Interviewer: The target is a protein-tyrosine-phosphatase from a Chloroflexota bacterium, and the site mixes exposed aromatic rings with threonines, backbone groups and charged side chains. How does a 76-residue helical minibinder cover the greasy parts without stranding the polar ones?

The target sequence is: MPSILFVCTGNHYRSPIAAAAFRRQLDQHGLADQWAVGSAGTWTTPDQPPFPNAVRVARELGLDIHDHMTRMVTADELAKYDLVLVMEQGHKEAITYEFSLPGRRVSLLSNVVDQVEYDISDPADPRVDAMEVASELCDLIQRGFSEICRLAEVNCSERS

The starting binder is: DEVREELAELIEELVEEVRERAERLDPGSDLDEIVASQRDQLDALADMSPEEAERRLRFMPREFARKLRRVLRRRQ

Predicted starting complex, target first:
Amino acid sequence: MPSILFVCTGNHYRSPIAAAAFRRQLDQHGLADQWAVGSAGTWTTPDQPPFPNAVRVARELGLDIHDHMTRMVTADELAKYDLVLVMEQGHKEAITYEFSLPGRRVSLLSNVVDQVEYDISDPADPRVDAMEVASELCDLIQRGFSEICRLAEVNCSERS
Amino acid sequence: DEVREELAELIEELVEEVRERAERLDPGSDLDEIVASQRDQLDALADMSPEEAERRLRFMPREFARKLRRVLRRRQ
């Protein structure tokens, strides 16, 4: 069963929204029962609900994250997933360095979809529009759905 | 020890920033548990080896890591 983990810093906003957007794409393709999808944070307080603003923003985009609970990136958690998609280059570097993962296992979401490396902005930054970030994530996931699936399936077949 | 005091002062500043960032995304919520947890994670840096501290800093927000590295590098 192919599996994907979305990672941001806090696991309160970007990564749970990206995971929900990907699950929606899976459901629309009749694949929801054939994939494992999760999210985690690099630096967070575990076992916390999503921020209410994140729940509201997700709902406006047709996504439901109200049952999400935060969790930390760990070696054990990373081992469960064929593909790890991160929001920022710093996330990729930290995970790759700390856990010695092959480069194909950890990828920047923007690079997978657009073939250009750029960070998806942190909505905690006051200069960043949170709705624009959520919309950007949905757009990236929709446009990149086939390539994301392909990469995860390749990694899944090699791991098995 | 001067480095430890400087670190403690920086941690208090960063904890306030943690609260401000979370409040921006979740106004009016009780953030005490989140703030306490992240303070504990920051406080733990004081007793870590340079290698372990650097591992933890890689996973933090870039601005936090930059400020903490500046102080921790003087611990030699």

Designer: That is a question for each position. Every structure here is a computed model, and every binding outcome is a prediction drawn from such models.

Interviewer: Does P61->V improve the fit with the target?

Designer: No, predicted binding is far worse. The binder's P61, in the loop before helix 4, rests against the target's T9 and W43. With valine, the model finds no reliable placement for the binder. Proline's ring restricts the backbone, so it may hold this loop in shape.

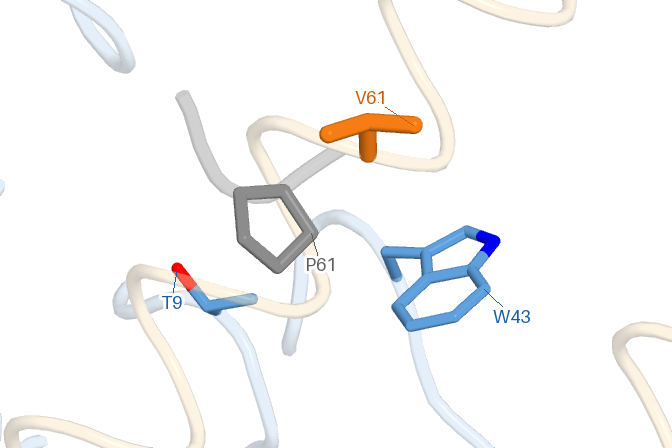
P61->V laid onto the earlier pose near T9 and W43, with the old side chain gray, the new one orange and target residues blue. Each close-up shows one of several predicted models, with close polar atoms joined by dashes; only those that persist from model to model count as bonds in the text.

Interviewer: Is the binder worse after L25->N?

Designer: No, predicted binding is about the same. This helix 1 leucine lies against the target's F51, P123 and A124. Asparagine gives up P123 but hydrogen-bonds to the A124 backbone, while the binder's R24 loses its own bond there. The changes may roughly cancel.

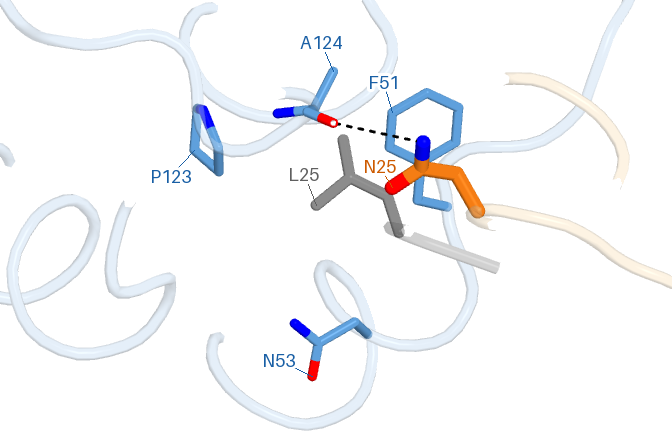
L25->N beside the target's F51, N53, P123 and A124.

Interviewer: If the binder carried F59->W, would binding get stronger?

Designer: No, it is predicted to weaken. F59, on helix 3, sits among the target's T42, A94, I95, E98 and F99. Tryptophan keeps them all and reaches V73, but the binder's R55 loses touch with E98. The larger ring may crowd the site, though the contacts don't settle that.

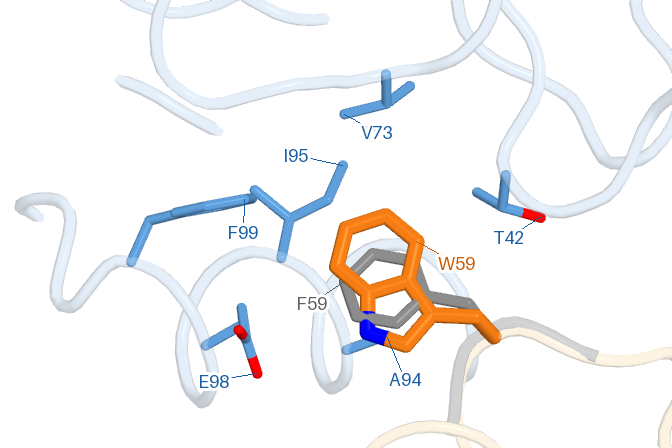
F59->W among the target's T42, V73, A94, I95, E98 and F99.

Interviewer: Is the E33->L mutant worth pursuing?

Designer: Not for binding, which is predicted to stay level. The helix 2 glutamate hydrogen-bonds to the target's Q48, whereas leucine makes no lasting contact. That bond seems to be worth little, perhaps because water can replace it.

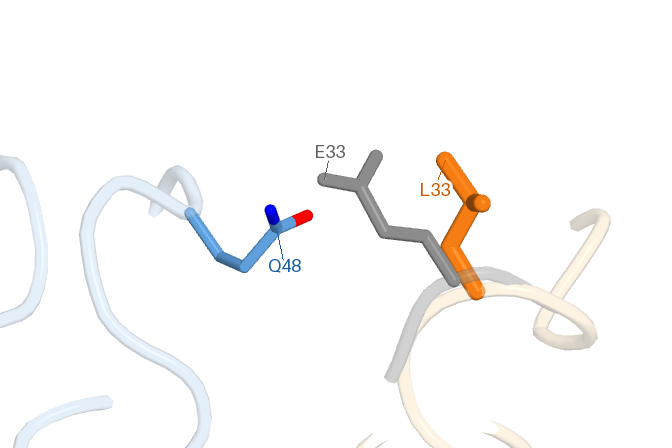
E33->L near the target's Q48.

Interviewer: Suppose the binder acquires P27->A. Which way does binding move?

Designer: Upward, by the prediction, so this becomes the best design so far. The proline, in the loop after helix 1, has no steady partner, but alanine meets the target's F51. Nearby, the binder's D26 trades F51 for a salt bridge with the target's R56, L25 reaches the target's Y13, and D30 reaches its P49. Removing the ring probably lets the whole loop settle against the surface.

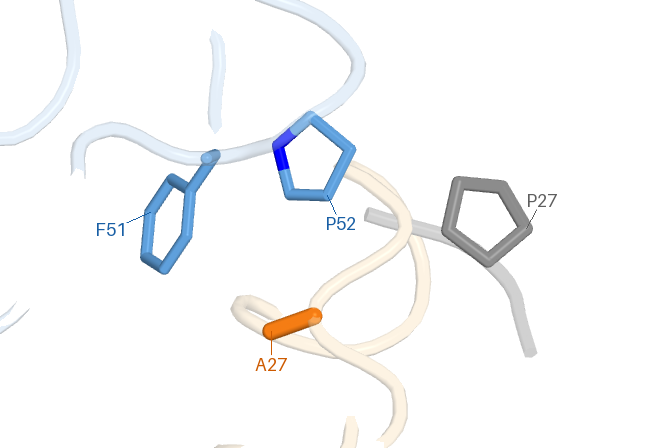
P27->A near the target's F51 and P52, with the old binder laid onto the new pose.

Interviewer: With A27 in place, does Q38->N improve the fit?

Designer: No, modeled binding worsens. This helix 2 glutamine touches the target's W43 and T44 and hydrogen-bonds to T45. The shorter asparagine bonds to W43 instead, while the binder's V18 loses W43 and I34 loses the target's T45 and Q48. An amide held closer to the helix may unsettle the surrounding packing.

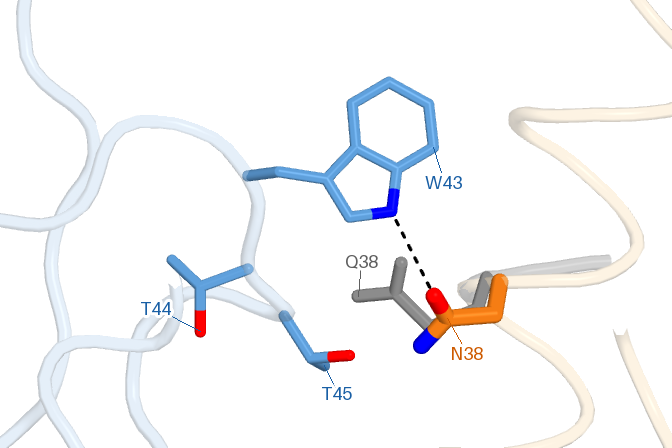
Q38->N beside the target's W43, T44 and T45.

Interviewer: Does D26->G leave it worse than the best design so far?

Designer: No, the two are predicted to bind about equally. Glycine gives up the loop's salt bridge to the target's R56 and only grazes P52. That bridge is therefore unlikely to be the main benefit of A27.

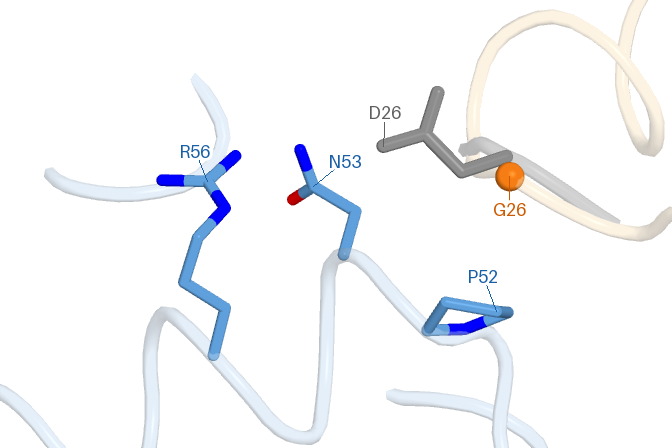
D26->G near the target's P52, N53 and R56.

Interviewer: Would F59->N strengthen binding?

Designer: No, it is expected to weaken. Asparagine keeps the target's T42 and hydrogen-bonds to E98, but abandons A94, I95 and F99. A short, neutral amide apparently cannot repay the lost ring, even with a new salt bridge between the binder's R62 and the target's D119.

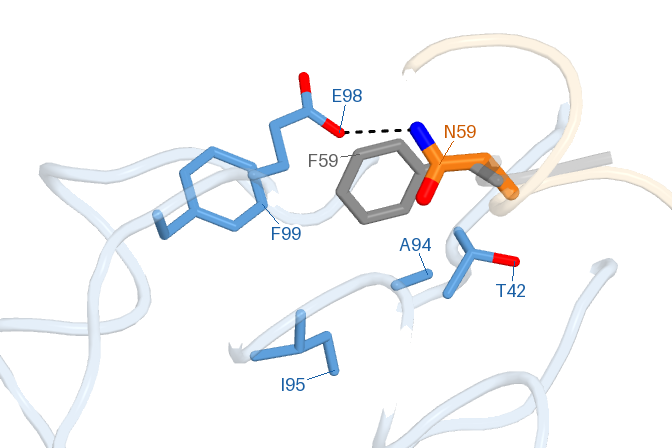
F59->N among the target's T42, A94, I95, E98 and F99.

Interviewer: Is E33->V worth taking further?

Designer: Not for binding, where the prediction hardly moves. Valine loses the hydrogen bond to the target's Q48 and merely brushes that residue and T45. As with leucine, the binder seems to manage without the glutamate.

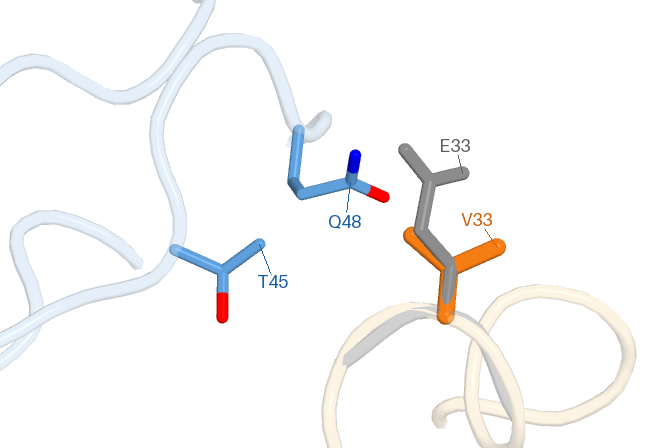
E33->V near the target's T45 and Q48.

Interviewer: Where would P61->S send binding?

Designer: Downward, most likely. Serine loses the target's W43 and scarcely reaches T9, and the binder's V18 also loses W43. The predicted drop is smaller than with valine, but again suggests that proline's shape and rigidity matter.

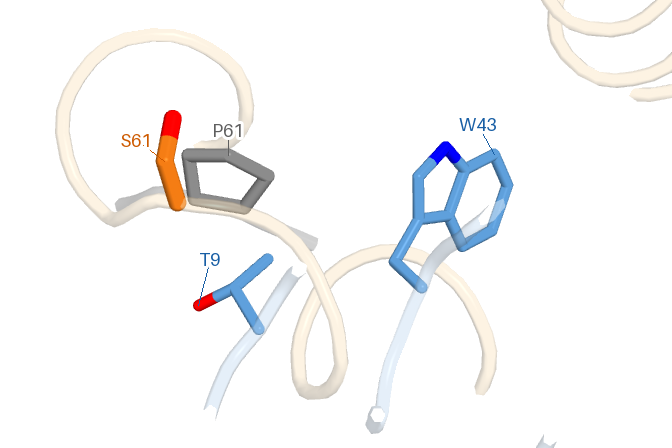
P61->S beside the target's T9 and W43.

Interviewer: Does S37->N make a better match to the target?

Designer: No, predicted binding is essentially unchanged. On helix 2, serine and asparagine both touch the target's T45 and hydrogen-bond to it, so one small polar group seems to stand in for the other.

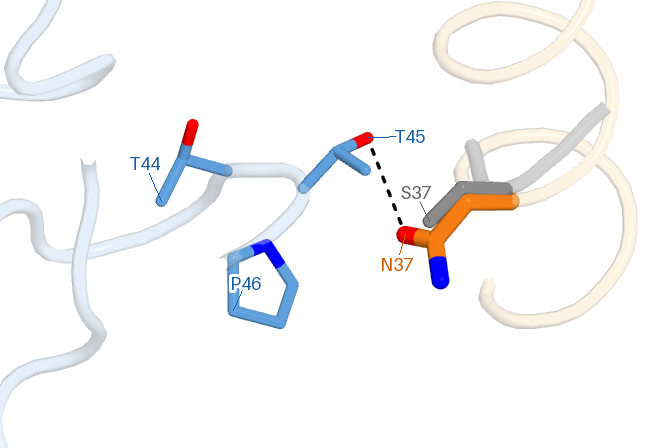
S37->N near the target's T44, T45 and P46.

Interviewer: Is the binder worse after F59->R?

Designer: No, it is predicted to bind better, and the best design so far now carries P27->A + F59->R. Arginine gives up the target's A94, I95 and F99, but forms a salt bridge with E98 and hydrogen-bonds to the backbones of T42 and V73. The binder's E54 and R55 also gain contact with the target's Y97. Its reach and positive charge probably satisfy polar groups that the aromatic rings only cover and asparagine cannot fully engage.

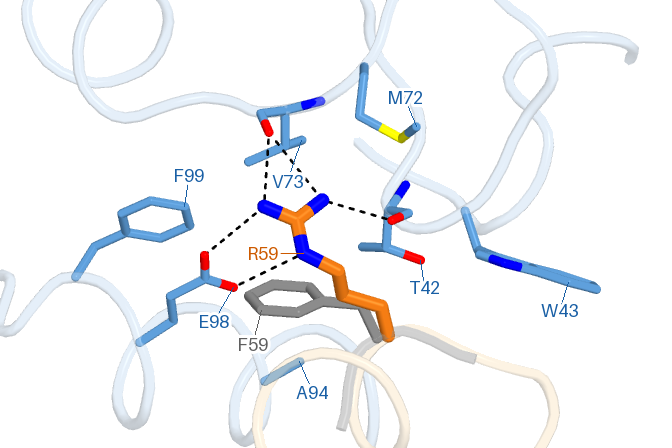
F59->R among the target's T42, W43, M72, V73, A94, E98 and F99.

Interviewer: If that design carried D30->Q, would it bind more strongly?

Designer: No, predicted binding stays about the same. Early in helix 2, glutamine keeps the aspartate's contact with the target's P49 and adds a hydrogen bond to its backbone, while the binder's I34 reaches the target's F51. The contacts don't explain why these additions bring no gain.

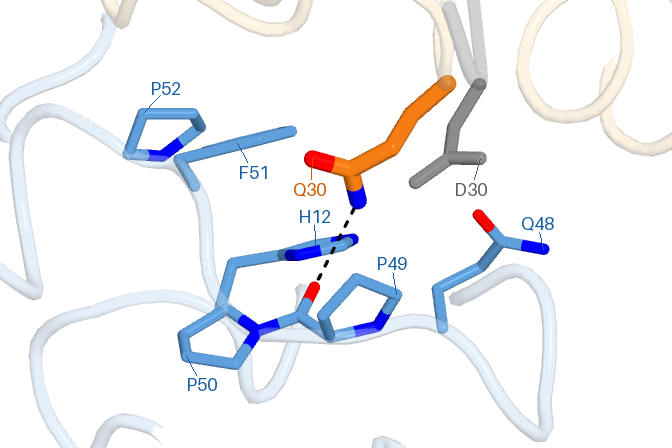
D30->Q near the target's Q48, P49, P50 and F51.

Interviewer: Is the Q38->A mutant worth pursuing?

Designer: Not for binding, which comes out level in the model. Alanine loses the hydrogen bond to the target's T45 and only skims W43. So asparagine's earlier penalty may come from a poorly placed amide more than from losing glutamine, although that comparison has F59 in the binder.

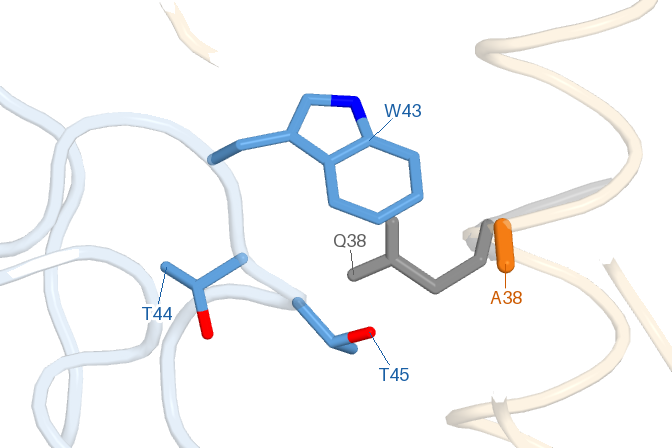
Q38->A beside the target's W43, T44 and T45.

Interviewer: Which way would binding go with P61->L?

Designer: Sharply downward, by the prediction. The proline's contacts with the target's T9 and W43 give way to a complex that cannot be modeled with confidence. As with valine, being hydrophobic does not appear to be enough here.

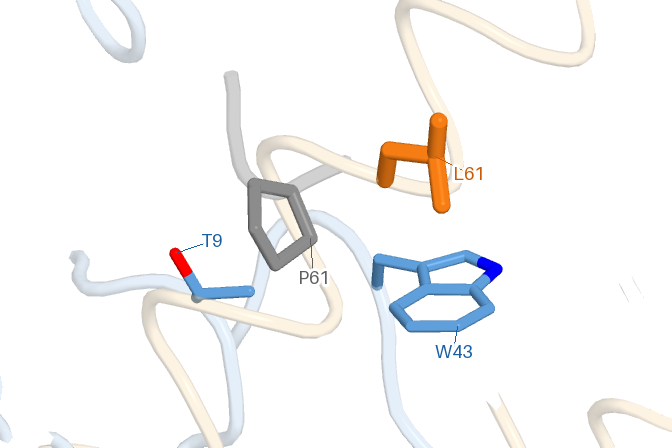
P61->L laid onto the earlier pose near the target's T9 and W43.

Interviewer: Does L25->M improve the fit?

Designer: No, computed binding holds steady. Methionine keeps leucine's contacts with the target's Y13, F51, N53, P123 and A124, along with the backbone-to-backbone hydrogen bond to N53. A flexible chain of similar size seems to fill the space equally well.

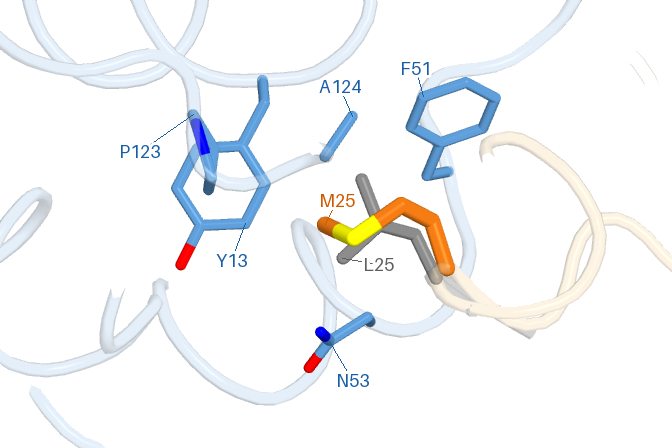
L25->M among the target's Y13, F51, N53, P123 and A124.

Interviewer: Does S37->D make it a worse binder?

Designer: No, it is predicted to bind much as before. Aspartate keeps both the contact and the hydrogen bond with the target's T45. A threonine hydroxyl can donate or accept a hydrogen bond, which may explain why several partners suit it.

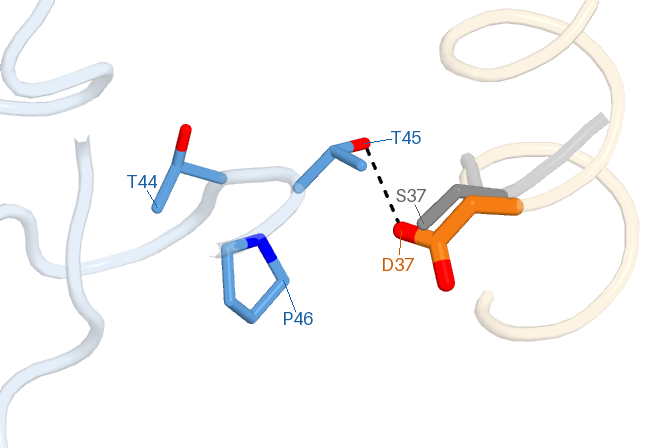
S37->D near the target's T44, T45 and P46.

Interviewer: With R59 present, would D26->G strengthen binding?

Designer: No, the prediction is again level. The salt bridge to the target's R56 goes, contact with P52 fades, and the binder's L25 loses the target's P123. The aspartate looks dispensable in both backgrounds.

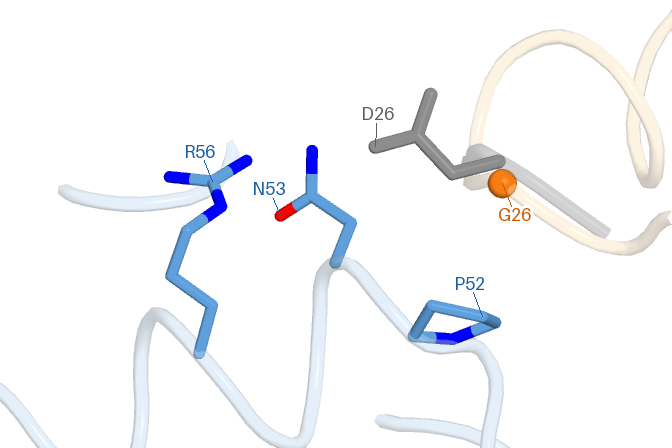
D26->G beside the target's P52, N53 and R56.

Interviewer: Is L42->K worth pursuing?

Designer: No, predicted binding is far worse. This helix 2 leucine lies against the target's W43, which lysine hardly reaches. The binder's V18 loses W43, Q41 loses its hydrogen bond to that residue, and Q38 loses its bond to the target's T45. A charge probably disrupts the hydrophobic cluster around the tryptophan.

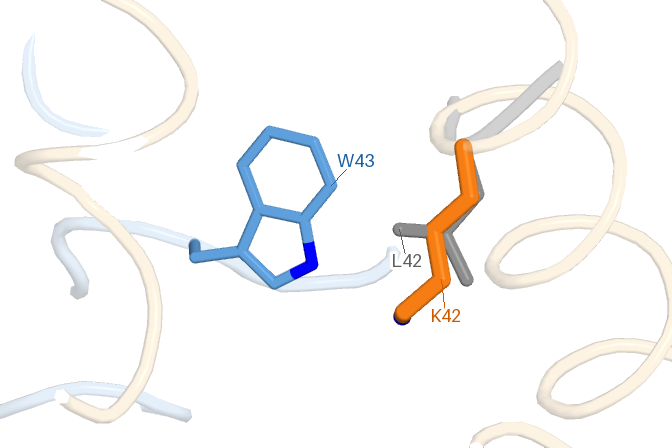
L42->K beside the target's W43.

Interviewer: Which design comes out best overall?

Designer: The one with P27->A + F59->R, which is predicted to bind far better than the start and has a confidently modeled interface.

Its sequence is: DEVREELAELIEELVEEVRERAERLDAGSDLDEIVASQRDQLDALADMSPEEAERRLRRMPREFARKLRRVLRRRQ

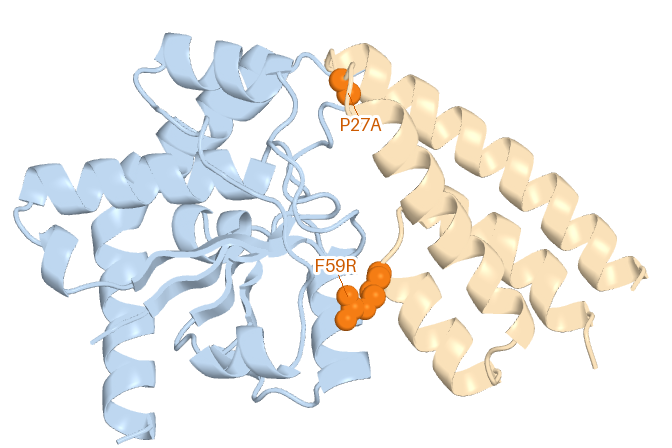
The whole final complex, with the target pale blue, the binder pale orange and the side chains at P27->A and F59->R as orange spheres.

Interviewer: What does this target want from a binder?

Designer: The predictions favor a hydrophobic cradle for the target's W43, formed by the binder's V18, L42, M60, P61 and F64. Of these, only L42 and P61 are tested by substitution, and both are best kept. At binder position 59, they favor a long, positive side chain that reaches the target's E98 and nearby backbone. At 27, they favor alanine over proline, bringing that loop against the target's F51.

Binder positions 25, 26, 30, 33 and 37 tolerate the substitutions tried, and 38 accepts glutamine or alanine, so an extra hydrogen bond is no promise of a gain. The predictions argue against lysine at 42, asparagine at 38, tryptophan or asparagine at 59, and valine, leucine or serine in place of P61.